# Fitting a nanobody to the strands of a lipoyl-binding domain

How does a binder hold on to a surface where oily and charged groups sit side by side? The target here, a lipoyl-binding domain-containing protein from Mesorhizobium, presents strands and loops that mix small hydrophobic residues with acids and a lysine. Covering the former is generally favorable, while burying the latter is costly unless they find a partner.

Target sequence: MLMLEVRIPKMGASTVDVDLTKWHVSVGTSVVPGQILAEVESEKTNIEIEAETAGVVAEILVDEGAVTGVGTVICRIKTE

Starting nanobody (VHH): QVQLQESGGGLVQAGGSLRLSCAASRSIDDAVLSNWYRQPPGMQRELVATIFQTGALSYADSVKGRFTISRDRARNTVYLQMNSLKPEDTGVYYCNAFYVNPARRRLDDYWGQGTQVTVSS

Computed backbone of the complex, before any changes:
Amino acid sequence: MLMLEVRIPKMGASTVDVDLTKWHVSVGTSVVPGQILAEVESEKTNIEIEAETAGVVAEILVDEGAVTGVGTVICRIKTE
Amino acid sequence: QVQLQESGGGLVQAGGSLRLSCAASRSIDDAVLSNWYRQPPGMQRELVATIFQTGALSYADSVKGRFTISRDRARNTVYLQMNSLKPEDTGVYYCNAFYVNPARRRLDDYWGQGTQVTVSS
């Protein structure tokens, strides 16, 4: 079985801090490609982080409301 | 802590059938997914079948159409019905289940000790 990492994507050359504002899923949620996992905020721009693969949310590493950065693993998805 | 106990293995002739059982000490309705794996002699453990909490099923190509994973909520048990058995199906069969650990915000997995299946020609 495979664990896939979901990371905060690049959002511009100068972006350092990203707020994770909302989780739409929890550990144990089944997801499909395109399903919204979380909302993040950078320089007052809201970005929705989507699942790229089907699976089950296996771990959540960043709390709602936390300040984090580009490239941070925010959750792991268990795939078949 | 979740305990998983397999049963139903044994010696069977090619073409025969067996049903494996995996009894769980915690409600199987709480398992996010449950798996059967097998380990053939001298080989790595391989995934055979999955049942998700949603009821969705997945199978390895080598067993599709011959094996069926199912669950009985009243008996707190996951089954693997194995039909049309081949010598290649010989191995130790393990059940595995994943449960949410809210305190650690992750899935924890649990394994049984395994049950031997031997298919003779």

Residues are numbered sequentially along each chain, without an antibody numbering scheme. All structures and binding changes described here come from computation, and none has been observed experimentally. Each candidate makes one substitution in the baseline, the best design so far, and is compared with it.

## S58W

The binder's S58, in CDR2, hydrogen-bonds to target E80. What happens with tryptophan in its place?

Result: Predicted binding is weaker, so the starting design remains the baseline. The model finds no reliable binding arrangement. A bulky indole probably cannot reproduce the small hydroxyl's approach to the carboxylate.

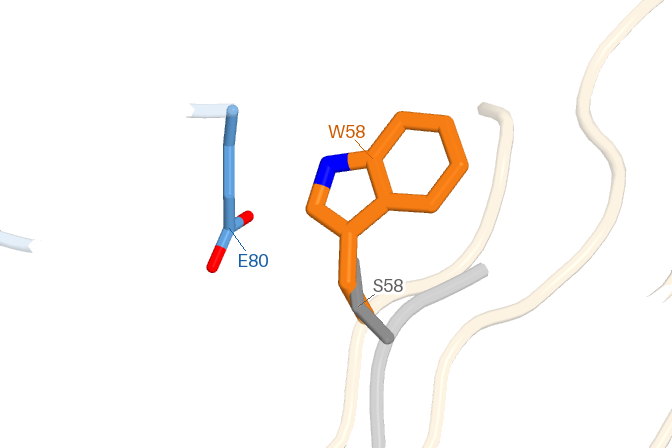
S58W near target E80, with the old side chain in gray, the new one in orange and target residues in blue. Only one of the repeated predictions is pictured each time, with dashes for its possible hydrogen bonds; only those that persist from model to model count as bonds in the text.

## L107Y

In CDR3, L107 rests against target V27 and A58, and its backbone hydrogen-bonds to that of A58. Can tyrosine do the same job?

Result: Computed binding drops sharply, and leucine stays. The complex cannot be modelled with confidence. The rigid phenol ring may be the wrong shape for a spot so close to the target's backbone.

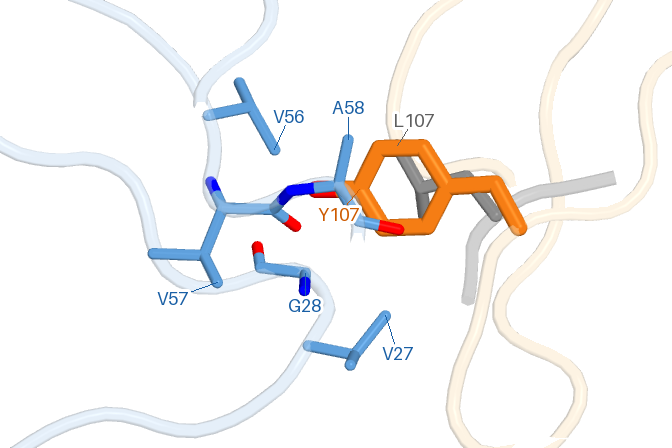
L107Y laid onto the baseline's pose, with target V27, G28, V56, V57 and A58.

## L33S

L33, in CDR1, only grazes target M1, V56 and K78. How does a small, polar serine fare here?

Result: The substitution is expected to reduce affinity greatly and is dropped. No dependable pose emerges. Such light contacts hardly explain the loss, though leucine may seal the interface or support the binder's own loops.

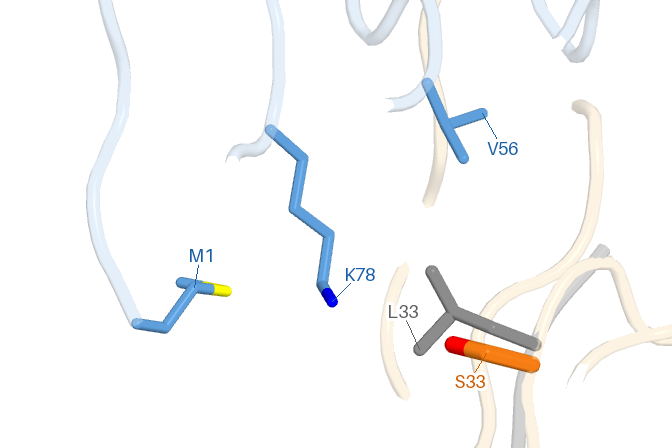
L33S with target M1, V56 and K78.

## R105P

R105, in CDR3, lies against target I60 and shares a backbone hydrogen bond with it. It also hydrogen-bonds to the backbone of V62 and forms a salt bridge with D63. What does proline do here?

Result: Computed binding goes down, and the baseline holds. The binder's placement becomes uncertain. Proline lacks an amide hydrogen and restricts the backbone, either of which could disturb the pairing with I60.

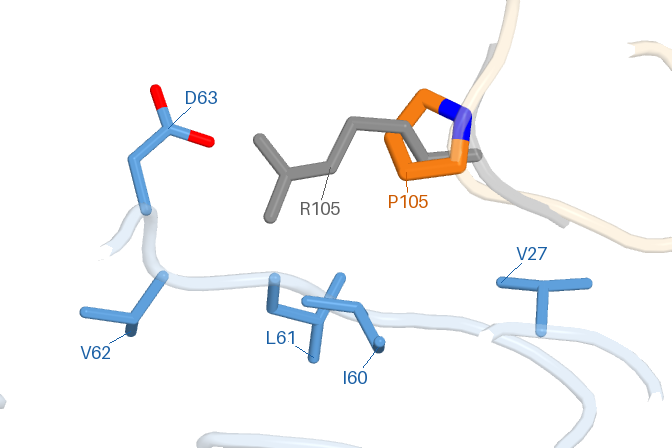
R105P with target V27, I60, L61, V62 and D63.

## F52E

The ring of F52, in CDR2, sits against target V56 and E80. What if it becomes glutamate?

Result: Predicted binding is essentially unchanged, and the substitution is not kept. E52 gives up both contacts and just brushes target S30. The ring appears dispensable, perhaps because glutamate can turn its charge toward solvent.

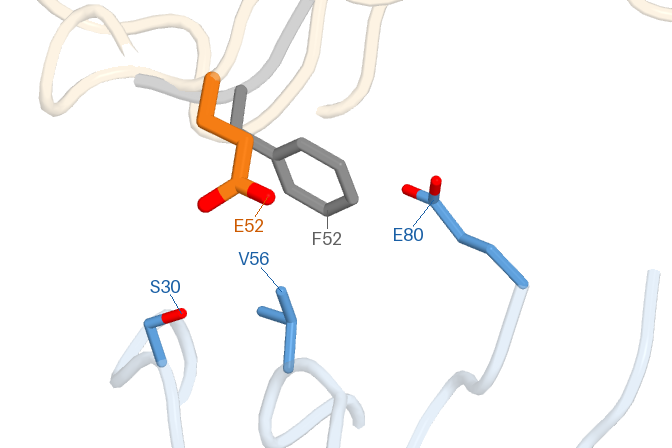
F52E with target S30, V56 and E80.

## R105A

Alanine trims R105 to a methyl group. How much do the arginine's contacts with target I60, V62 and D63 matter?

Result: Computed binding holds about level, leaving the baseline as it is. A105 retains only the backbone hydrogen bond with I60. This suggests that arginine's side-chain interactions bring little net benefit, as is common for exposed salt bridges.

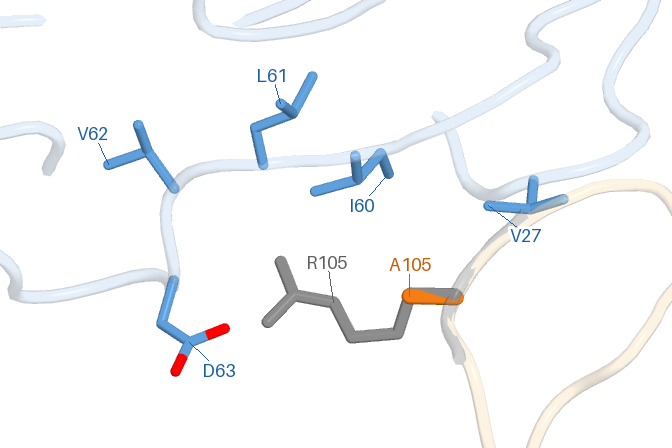
R105A with target V27, I60, L61, V62 and D63.

## F52G

Glycine removes the side chain that F52 lays against target V56 and E80. How does the design respond?

Result: Predicted binding is weaker, and F52 is retained. The model cannot settle on a pose. Since glutamate is tolerated without those contacts, the likelier cause is extra CDR2 flexibility or the gap left by having no side chain.

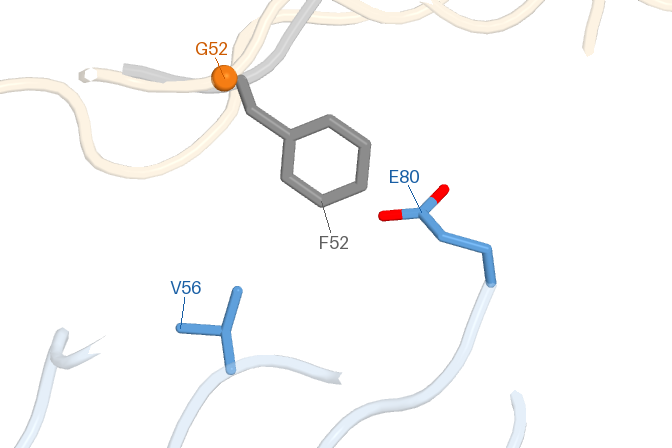
F52G with target V56 and E80.

## L107R

Arginine offers a long chain with a charged tip. Can it replace L107 against target V27 and A58?

Result: A large loss of affinity is predicted, so the candidate is set aside. No trustworthy complex is obtained. The guanidinium group would probably have to shed water on a hydrophobic patch, with target K78 carrying a like charge nearby.

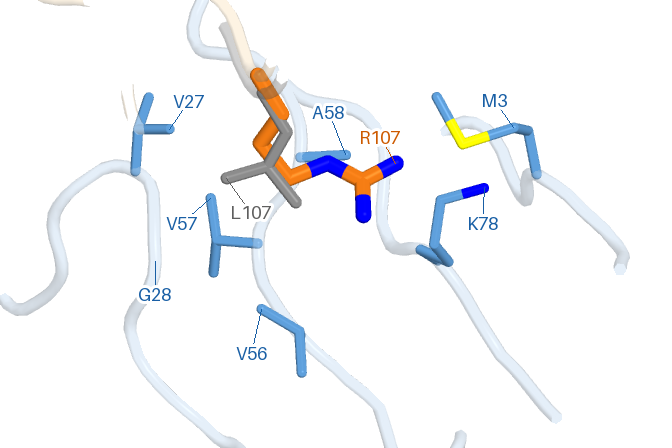
L107R laid onto the baseline's pose, with target M3, V27, G28, V56, V57, A58 and K78.

## L107T

Threonine is shorter than leucine and branches closer to the backbone. Does it suit L107's place on target V27 and A58?

Result: Computed binding falls steeply, and the baseline is unchanged. The pose is again unresolved. Threonine probably covers too little of the patch while bringing a hydroxyl into oily surroundings.

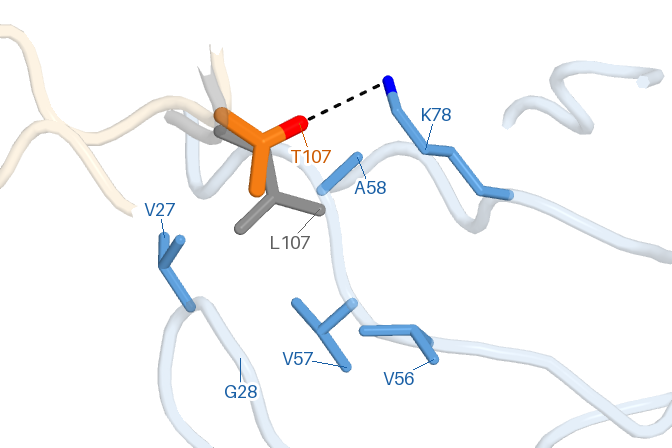
L107T with target V27, G28, V56, V57, A58 and K78.

## L107F

Phenylalanine is nonpolar, like L107, but flat and larger. How does it fit against target V27 and A58?

Result: Predicted binding is much weaker, and leucine again stays. The model gives no convincing arrangement. As both aromatic residues fare badly, tyrosine's hydroxyl is unlikely to be the whole problem, and shape seems to matter alongside hydrophobicity.

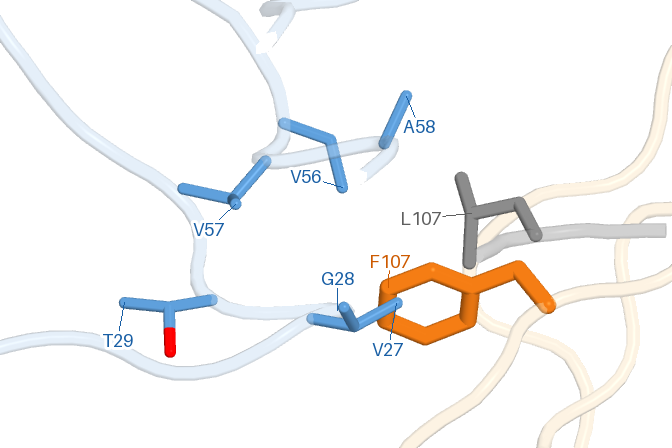
L107F laid onto the baseline's pose, with target V27, G28, T29, V56, V57 and A58.

## V100Y

V100, also in CDR3, makes a hydrophobic contact with target V27. What follows from exchanging it for tyrosine?

Result: This is expected to reduce affinity substantially and is not adopted. The binding geometry is left uncertain. Tyrosine may crowd V27 or displace the loop that carries the binder's L107.

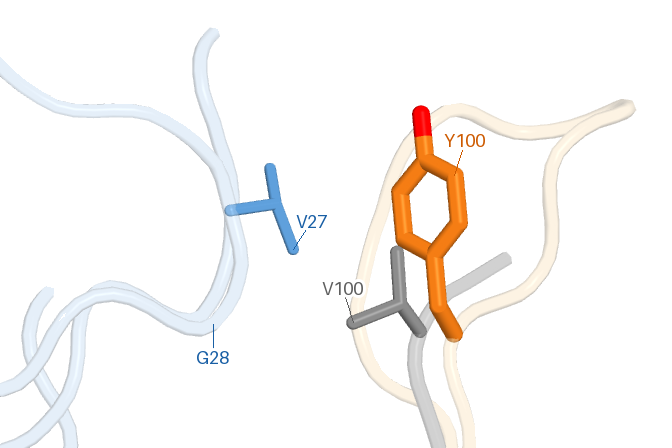
V100Y with target V27 and G28.

## S58D

Aspartate is close to serine in size but negatively charged. What does it do at S58, the hydrogen-bond partner of target E80?

Result: Computed binding goes far down, so serine remains. No reliable pose is found. Aspartate probably replaces a hydrogen-bond donor with a charge that repels E80, which would explain a greater loss than with neutral tryptophan.

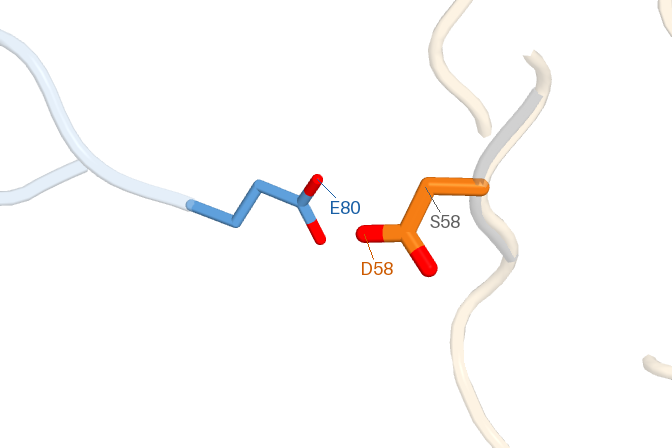
S58D laid onto the baseline's pose, with target E80.

## R105I

R105 reaches target I60, V62 and D63. How does a branched, hydrophobic isoleucine compare?

Result: Predicted binding is weaker, and the baseline stands. I105 keeps just the backbone hydrogen bond with I60. Alanine does the same without penalty, so the contacts do not explain the difference. Branching next to the backbone may be awkward here.

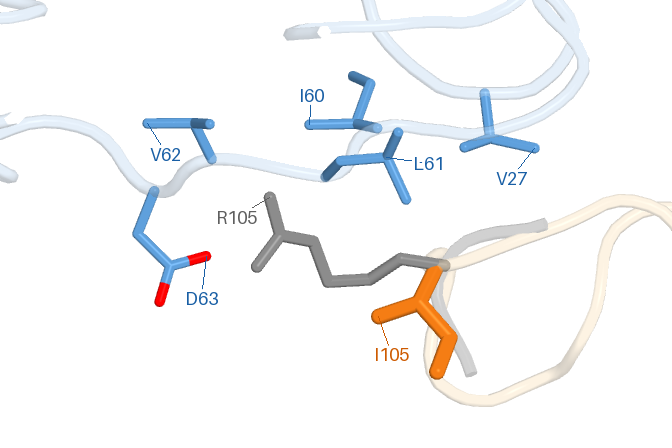
R105I with target V27, I60, L61, V62 and D63.

## T54P

T54, in CDR2, makes only glancing contact with target S30. What is the effect of a loop-stiffening proline?

Result: Expected affinity is about the same, and threonine is kept. P54 has no consistent target contact, and elsewhere the binder's R105 loses its hydrogen bond to the backbone of target V62. Neither interaction seems to contribute much.

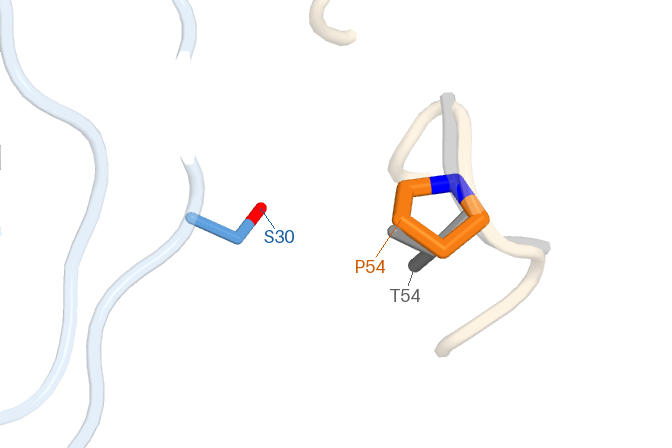
T54P with target S30.

## R105N

Asparagine is short, polar and neutral. How does it perform in place of R105, with its contacts to target I60, V62 and D63?

Result: The substitution is expected to enhance affinity, and this candidate becomes the baseline. N105 keeps the backbone hydrogen bond with I60 and loses the other contacts, just as alanine and isoleucine do. Its advantage may lie in a more favorable loop conformation, since no new contact accounts for it.

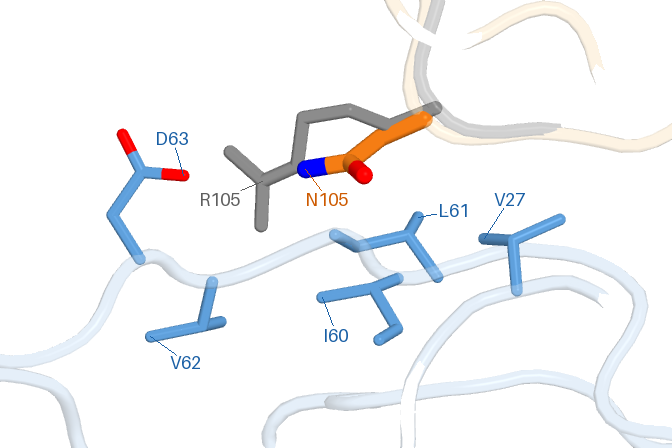
R105N with target V27, I60, L61, V62 and D63.

## F98E

In the baseline, now carrying N105, the CDR3 residue F98 leans on target K78. What happens when glutamate replaces the ring?

Result: Computed binding goes up, and F98E joins R105N in the baseline. E98 forms a salt bridge with K78. An opposite charge seems to suit this lysine better than an aromatic surface does.

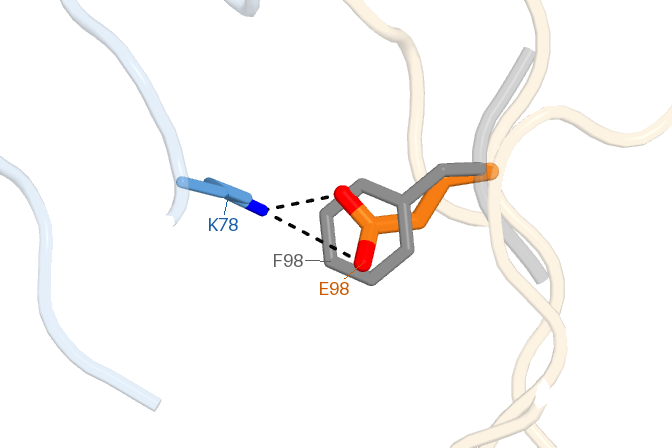
F98E with target K78.

## L107M

Methionine is hydrophobic, unbranched and flexible. With N105 and E98 in place, can it take over L107's contacts with target V27 and A58?

Result: Predicted binding is weaker, so L107 stays. M107 preserves the backbone hydrogen bond and side-chain contact with A58, but touches K78 instead of V27. Leucine's forked tip probably covers V27 and A58 together in a way that methionine does not.

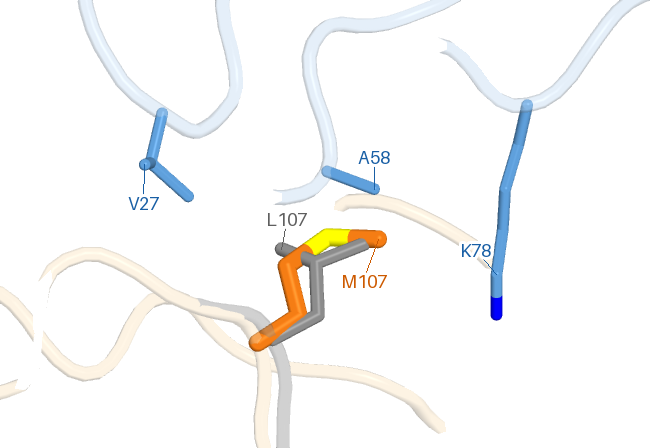
L107M with target V27, A58 and K78.

## The resulting design

The best design combines R105N and F98E. Its predicted binding is much stronger than that of the starting nanobody, and its interface is modelled with confidence.

Final sequence: QVQLQESGGGLVQAGGSLRLSCAASRSIDDAVLSNWYRQPPGMQRELVATIFQTGALSYADSVKGRFTISRDRARNTVYLQMNSLKPEDTGVYYCNAEYVNPARNRLDDYWGQGTQVTVSS

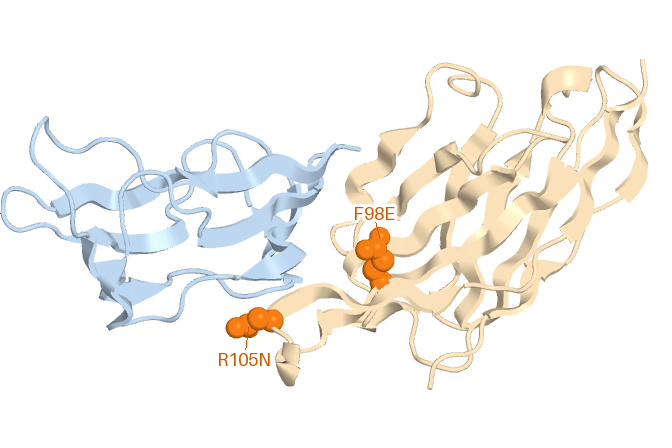
The whole final complex, with the target in pale blue, the binder in pale orange and the side chains that differ from the start as orange spheres.

## What this target wants from a binder

The predictions favor a CDR3 that pairs its backbone with the target's strand, through binder positions 105 and 107 to target I60 and A58. Between them, the binder's R106 rests against target E59, though its role is untested. Asparagine is the preferred residue at 105 and also lies against I60 in the final model. Alanine matches arginine there, while proline and isoleucine are disfavored.

Around target V27 and A58, the predictions favor compact aliphatic side chains. Leucine at binder position 107 outperforms every aromatic, charged, shorter or unbranched alternative tried, and valine beats tyrosine at 100. L33 is also worth keeping. In the final model it helps cover target M1 and V56, with binder V32 on G28 and V56, framework L47 on M1, and F52 on M1, V56 and E80. Position 52 tolerates glutamate but suffers with glycine, and 54 accepts proline.

For the target's charges, the predictions favor glutamate at binder position 98, opposite K78, and require no salt bridge to D63. At binder position 58, near E80, they favor serine, even though its hydrogen bond is not among the final model's contacts. Avoid bulk there, and above all an acidic side chain.